The target is a DUF4065 domain-containing protein from a Chloroflexota bacterium, and the sequence here may be just one domain of it.

Target sequence: MTTFKPFTEELAEVKLRELLIYLCERRITARSFGTSQLNTLLCLSDFLHYRRYGESITGAEYVVAEHGPWLVKFELHLDPLIDDGKIVIQSSDLGGFTQYRPMALASADLFGFNGAEIATAEQVLRATEDQSASELGDLAHSLTRWRNGNLGDPLPYELALDTQSG

The binder is a minibinder of 82 residues.

Starting design: MNKELKEKLESFAKDFKEEGVSDVEAIFIILRQLFNQFYERKGKASEEELENMRENILDIMIAMRPDDEEFIKKAKEFLKKQ

Co-folded model of the target and the binder:
Amino acid sequence: MTTFKPFTEELAEVKLRELLIYLCERRITARSFGTSQLNTLLCLSDFLHYRRYGESITGAEYVVAEHGPWLVKFELHLDPLIDDGKIVIQSSDLGGFTQYRPMALASADLFGFNGAEIATAEQVLRATEDQSASELGDLAHSLTRWRNGNLGDPLPYELALDTQSG
Amino acid sequence: MNKELKEKLESFAKDFKEEGVSDVEAIFIILRQLFNQFYERKGKASEEELENMRENILDIMIAMRPDDEEFIKKAKEFLKKQ
Repeated sequence: MTTFKPFTEELAEVKLRELLIYLCERRITARSFGTSQLNTLLCLSDFLHYRRYGESITGAEYVVAEHGPWLVKFELHLDPLIDDGKIVIQSSDLGGFTQYRPMALASADLFGFNGAEIATAEQVLRATEDQSASELGDLAHSLTRWRNGNLGDPLPYELALDTQSG
Repeated sequence: MNKELKEKLESFAKDFKEEGVSDVEAIFIILRQLFNQFYERKGKASEEELENMRENILDIMIAMRPDDEEFIKKAKEFLKKQ
């Protein structure tokens, strides 16, 4: 493992991939955990860390999407994890719609993070642990409707600093 | 346990404490990471590497209850089975 310098695009991508794995790993038994919930937890983790420390965990950017926040280029970040056998997407038919369930096949390597980043992700995981898919969806919609955002609009990190964000 | 790993775990423990993560919770996060790495290396790594990883896990388990000889004995027996 090389000694890392200040935040770079390559380091940000490594951390983003490991956090994706970690969130899927921690939700491996949650029957309602799908790609929109994954995106919501990822965004919450980055935004909460930004609120606390003035920087995100991963450097990722998010946009307004139909069911909540969505990682810019989500498929491009996810595809290598699928190709490498780290995550599998399981589809299922739930009452006439398809749910895409991302499931971790490997464990995240947490050593690329500092402890504050891990603690932030853990807080998001704990705070959302007992929420149904509907409740998490309501939270995700409240995040994306803060500023009357249109689909595809960026979600600026400055939203994390607003005391009205809930 | 090598110096780099020890320093990383100490940094985690410091950060966890500052963030209000309980000592028990912090230890479980660390142990989960170490066990996960061990199981991902099982079947791929040399027995020498796996034994080193078992020793690192044991060091953390001993730190949980350093004066409890029965616990330490059970921890060693458990790790030998892995």

The site on the target combines a loop, running from about S107 to N114, with the helix that follows from G115 and with nearby helical residues such as Y22 and Y53. The binder faces it with its first two helices. Nothing here is measured in a lab: the structures are computed, and every effect is judged from a model's assessment of the interface. Each trial makes one change to the binder and is compared with the baseline, the best design up to that point.

Trial 1 is L5W, in helix 1, and predicted binding is about the same. Leucine lies against target F111, and tryptophan does too. Elsewhere, binder R32 gains a hydrogen bond to target Y22 and binder Q37 meets target D109, while binder F12 loses touch with F111. The position seems to have room for a larger hydrophobic group without profiting from it. The baseline keeps L5.

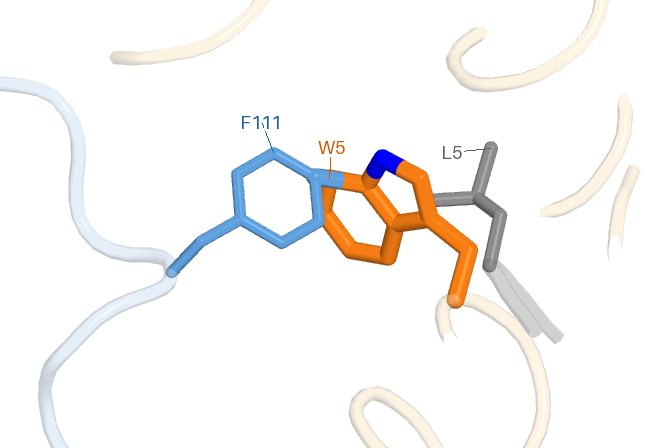
L5W beside target F111, with the old side chain in gray, the new one in orange and the target's residues in blue. Dashes in these pictures mark polar contacts in a single prediction; the text counts only contacts that most of the models share.

Trial 2, E25G in helix 2, is predicted to weaken binding sharply. Binder E25 forms a salt bridge with target R126, whereas the glycine variant cannot be placed on the target with confidence. Glycine removes the charge and also tends to destabilize a helix, so either effect could be responsible. The change is dropped.

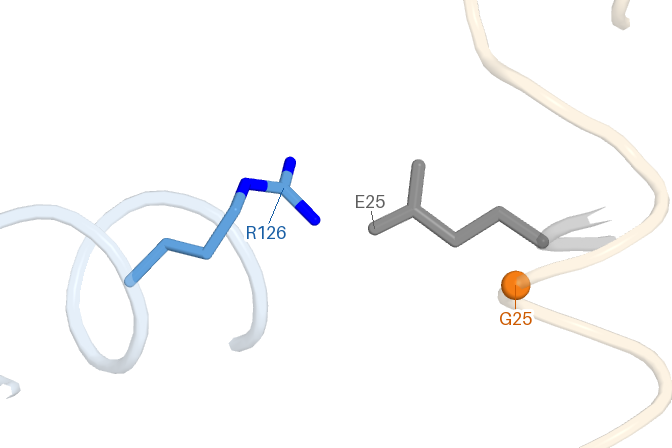
E25G and target R126, with the variant superimposed on the earlier design's pose.

Trial 3 makes L31F, in helix 2, and computed binding goes up. Neither leucine nor phenylalanine has a lasting contact with the target, and the new interaction that appears is a hydrogen bond from neighboring binder R32 to target Y22. That bond also appears with L5W, to no benefit, so the contacts do not really explain the gain. The larger ring may improve the binder's own packing. L31F enters the baseline.

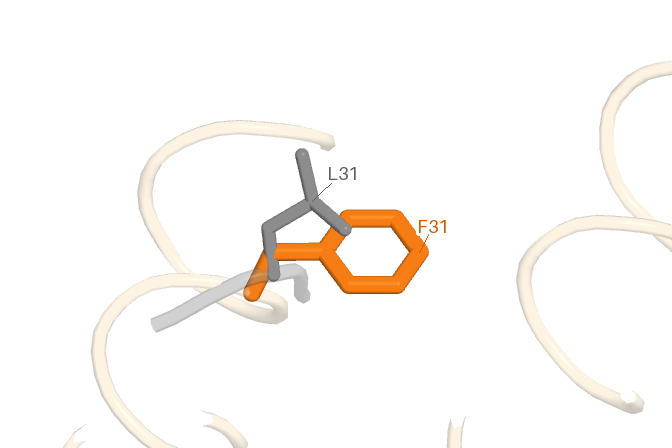
L31F, with no target residue near enough to be drawn.

In trial 4, D15S in helix 1, predicted binding is much weaker. Aspartate rests on target G115 and hydrogen bonds to its backbone, and with serine the model finds no reliable arrangement for the complex. G115 begins a target helix, where exposed backbone NH groups commonly welcome a carboxylate. Serine is shorter and neutral, and probably cannot fill that role. D15 stays.

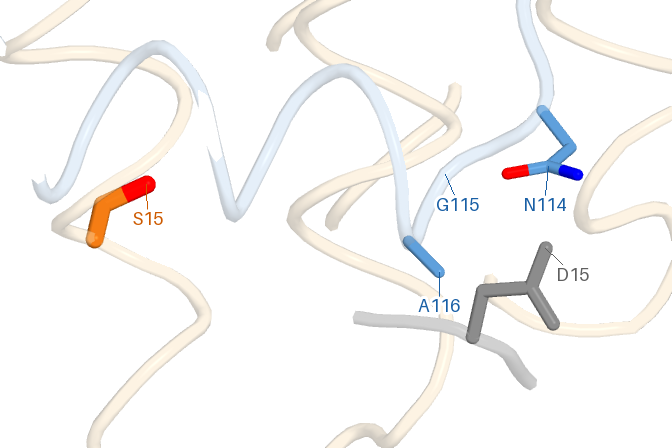
D15S overlaid on the earlier design's pose, with target N114, G115 and A116.

Trial 5, E40K in helix 2, comes out behind in the prediction. Glutamate touches target A106 and hydrogen bonds to the backbone of target S107; lysine trades these for a salt bridge with target D109. Binder R32 also rearranges, leaving target Y22, R26 and E122 to pair with the target's E25, while binder V21 and Q33 add contacts with target A119 and L110, respectively. The new charge pairs apparently do not repay what is lost, and E40 is kept.

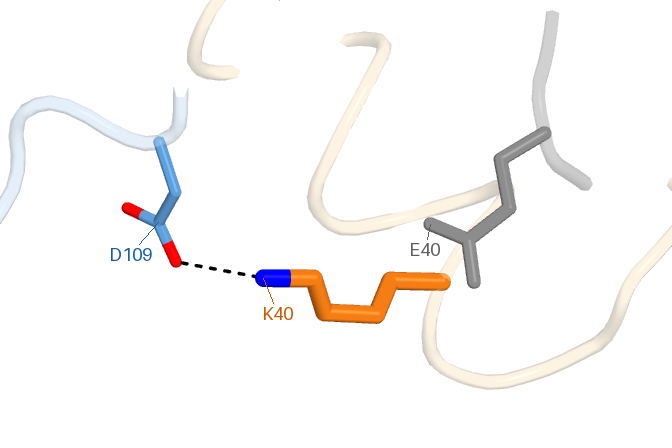
E40K and target D109, with the old binder superimposed on the new pose.

With R32H in helix 2, trial 6, computed binding goes down steeply. In the baseline, the arginine hydrogen bonds to target Y22 and forms a salt bridge with target E122, though it also lies against the like-charged target R26. The histidine variant has no dependable placement. Being shorter and mostly uncharged, histidine likely cannot reach or satisfy the same partners. The baseline retains R32.

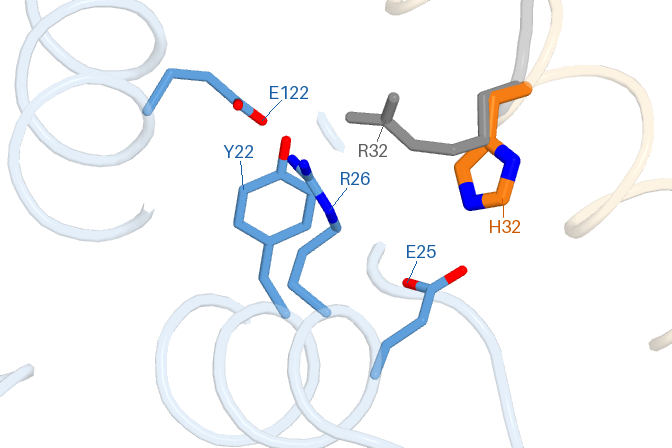
R32H with target Y22, E25, R26 and E122.

Trial 7 is D15E, and it is predicted to weaken binding greatly. The aspartate's hydrogen bond to the target G115 backbone gives way to a complex the model is unsure of. Glutamate keeps the charge but adds a methylene, so charge alone is not enough. Taken with D15S, this suggests that the carboxylate must sit at a particular distance from helix 1. The change is not kept.

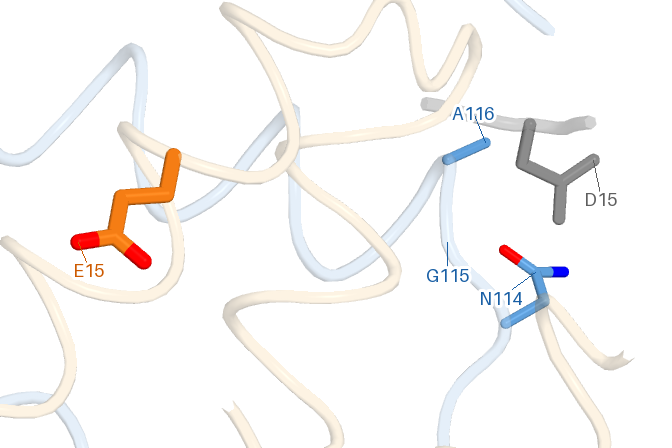
D15E near target N114, G115 and A116, with the variant set on the earlier design's pose.

Trial 8, F16I in helix 1, falls far behind in the prediction. Phenylalanine lies over target G115 and I118, and no trustworthy pose emerges with isoleucine. Because glycine has no side chain, it leaves a shallow surface that a flat ring can cover closely. Isoleucine is also hydrophobic, but its shorter, branched shape probably fits that surface poorly. F16 remains.

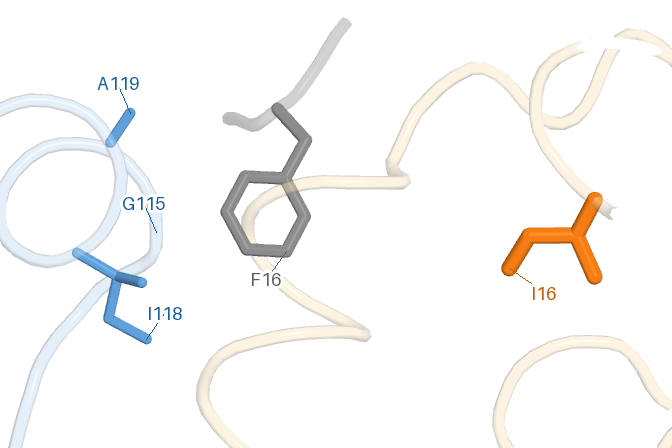
F16I overlaid on the earlier design's pose, with target G115, I118 and A119.

Trial 9 makes E25D in the binder, and predicted binding is weaker. Both acids form a salt bridge with target R126, and both sit near the like charge of target E122, so the contacts do not account for the difference. Aspartate has less reach and is a poorer helix former than glutamate, and a cost to helix 2 would also fit the larger loss with glycine. The baseline is unchanged.

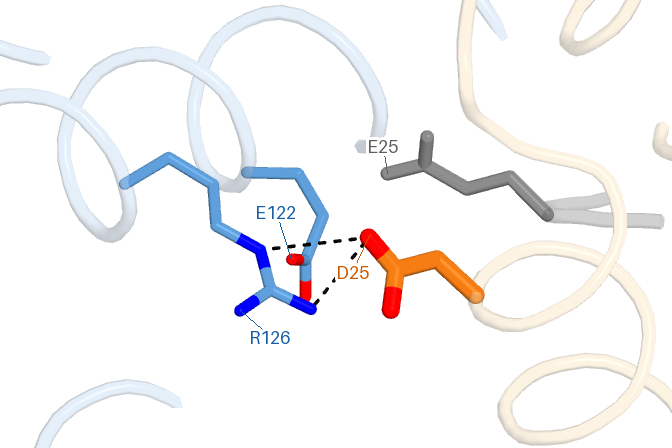
E25D with target E122 and R126.

Trial 10, N36D in helix 2, is predicted to strengthen binding. Asparagine hydrogen bonds to the target's E25, while aspartate, which that glutamate would tend to repel, holds no steady contact. The differences spread along the interface. Binder D23 takes over from binder E25 as the partner of target R126, and binder I30 replaces I29 against target E122. Binder V21 meets target A119, and binder F12 leaves target F111. The gain may come from this reseating of the binder rather than from any bond made by the new side chain. N36D joins L31F in the baseline.

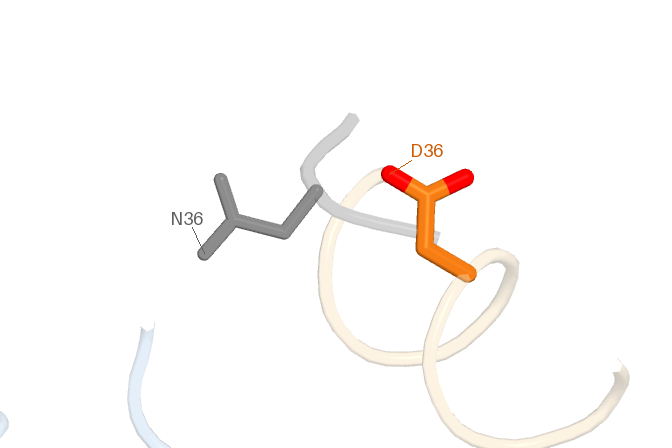
N36D, with the old binder superimposed on the new pose and no target residue close enough to show.

In trial 11, K8E in helix 1, computed binding drops a long way. Lysine lies along target F111 and hydrogen bonds to the backbone of target F111 and F113; glutamate makes no persistent contact. The binder shifts, so that its F12 loses target F113, N114 and G115, while its Q37, M53 and N56 settle against F111. Lysine can donate hydrogen bonds to backbone carbonyls and glutamate cannot, which probably costs helix 1 its hold on the loop. K8 is retained.

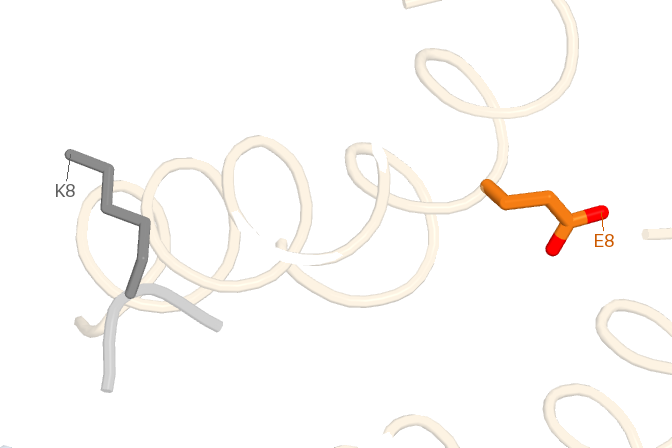
K8E, with the old binder set on the new pose and no target residue within drawing range.

Trial 12, Q37N in helix 2, comes out ahead in the prediction. Glutamine only rests against target D109. Asparagine keeps that contact, adds one with target F111, and hydrogen bonds to the backbone of target A108 and L110. The amide is the same but sits one methylene nearer the helix, which appears to be the spacing this loop suits. Q37N is carried forward with L31F and N36D.

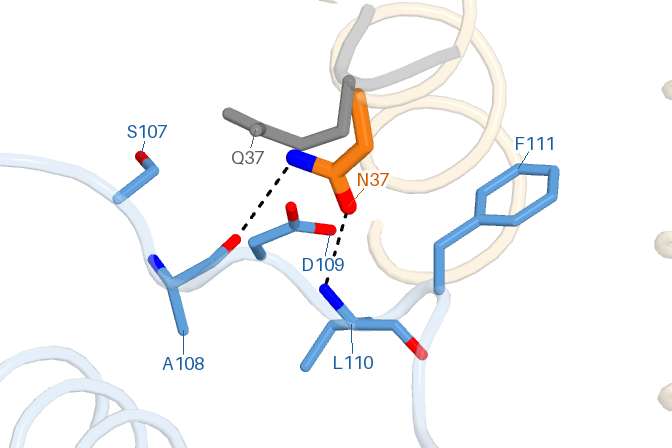
Q37N with target S107, A108, D109, L110 and F111.

Trial 13 is D15Q, and predicted binding is far weaker. In this baseline, aspartate hydrogen bonds to the backbone of both G115 and A116 on the target. Glutamine has no stable contact, and the binder adopts a different pose. It is both longer and neutral, so the result agrees with the serine and glutamate variants: the start of the target helix seems to need short reach and negative charge together. D15 stays.

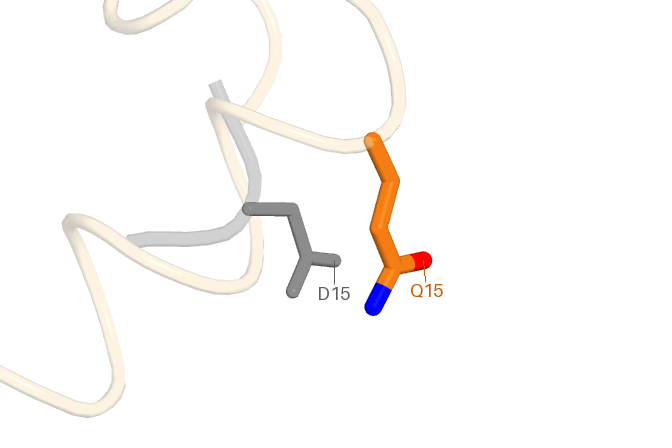
D15Q, with the old binder overlaid on the new pose and no target residue near enough to appear.

Trial 14, F16R, is predicted to weaken binding severely. Phenylalanine now covers target G115, I118 and A119, whereas arginine finds no consistent partner and the binder sits differently. A flexible, charged side chain is probably a poor substitute for a rigid ring on this nonpolar patch. The change is discarded.

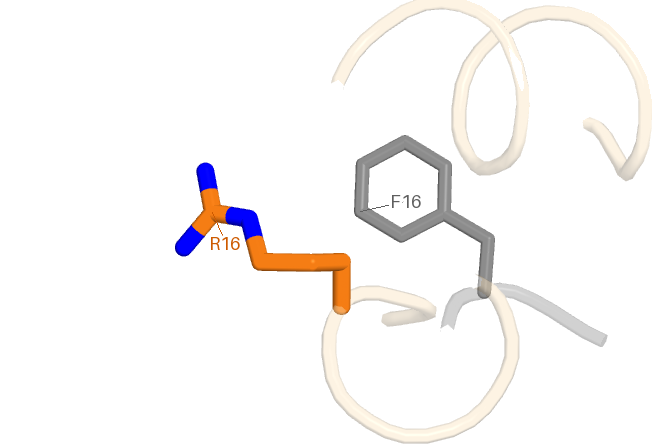
F16R, with the old binder superimposed on the new pose and no target residue close enough to be drawn.

Trial 15 makes F38Y, in helix 2, and computed binding goes down heavily. Phenylalanine sits against target F111, and with tyrosine the model cannot settle on a complex. The only addition is a hydroxyl, which may crowd its neighbors or be buried without a hydrogen bond partner. The baseline keeps F38.

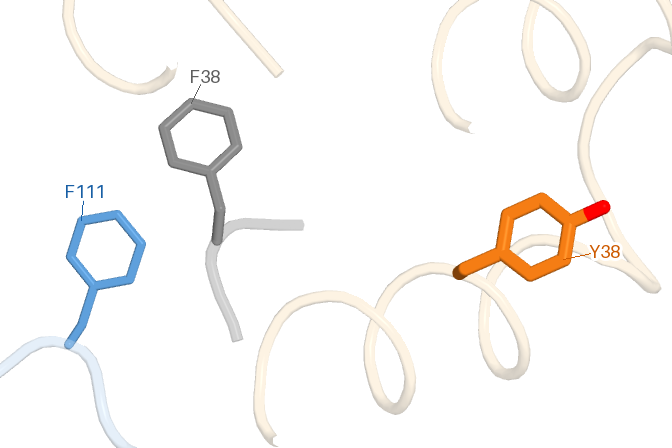
F38Y and target F111, with the variant placed on the earlier design's pose.

Trial 16, L34Y in helix 2, comes out far behind in the prediction. Leucine nestles against target L110 and F111, while the placement of the tyrosine variant is uncertain. The space beside these hydrophobic loop residues is likely too tight, or too nonpolar, for a long ring with a polar tip. L34 is kept.

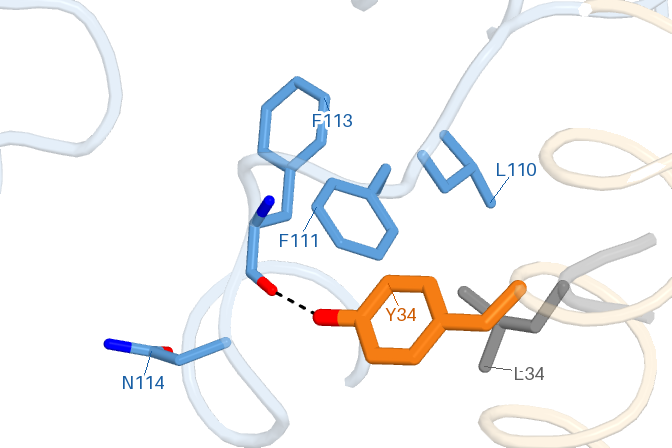
L34Y with target L110, F111, F113 and N114.

With F16Y in trial 17, predicted binding is much weaker. The phenylalanine's fit over target G115, I118 and A119 is replaced by a pose that cannot be trusted. Tyrosine preserves the ring, so its hydroxyl presumably clashes or goes unsatisfied. Alongside isoleucine and arginine, it suggests that this patch selects for both shape and a nonpolar surface. F16 remains.

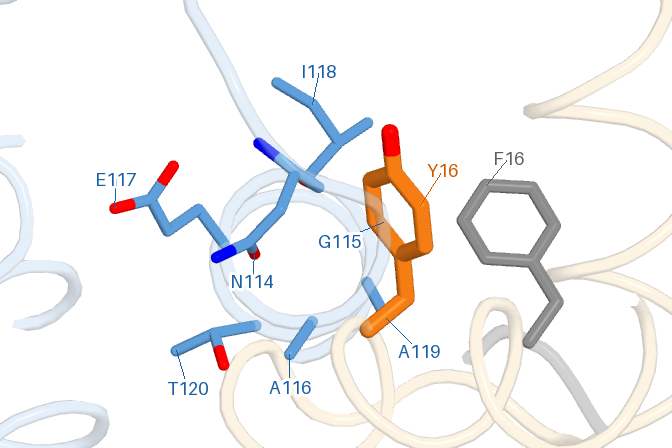
F16Y overlaid on the earlier design's pose, with target N114, G115, A116, E117, I118, A119 and T120.

The best design overall carries L31F, N36D and Q37N. Its predicted binding is much stronger than that of the starting design, and its interface is modelled with confidence.

Final design: MNKELKEKLESFAKDFKEEGVSDVEAIFIIFRQLFDNFYERKGKASEEELENMRENILDIMIAMRPDDEEFIKKAKEFLKKQ

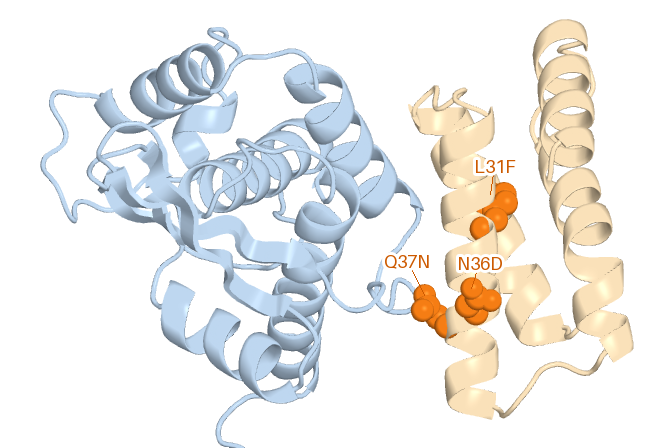
The whole final complex, with the target in pale blue, the binder in pale orange and the side chains that differ from the start as orange spheres.

The predictions favor a binder that pairs close nonpolar packing with precise hydrogen bonds to this target's backbone. On helix 1, that means a donor such as K8 for the backbone of target F111 and F113, the short acid D15 for target G115 and A116, and an unsubstituted ring at F16 over target G115, I118 and A119. On helix 2, it means L34 and F38 against target F111, and the short amide N37 for the backbone of target A108 and L110.

Other contacts in the final model are not tested by any change. Binder F12 spans target F113 to I118, E19 engages target R52 and Y53, V21 and I30 lie on the target helix, Q33 meets the loop, and R41 pairs with target D109. The predictions also prefer F31, D36, E25, R32 and E40 in the binder to the alternatives tried, although none holds a steady target contact in the final model.

The changes they disfavor are tyrosine at binder positions 16, 34 and 38, a branched or charged replacement for F16, a longer or neutral side chain at 15, and charge reversal at 8 or 40. A new salt bridge is no guarantee of better predicted binding, and at this site a single methylene or hydroxyl can decide the computed outcome.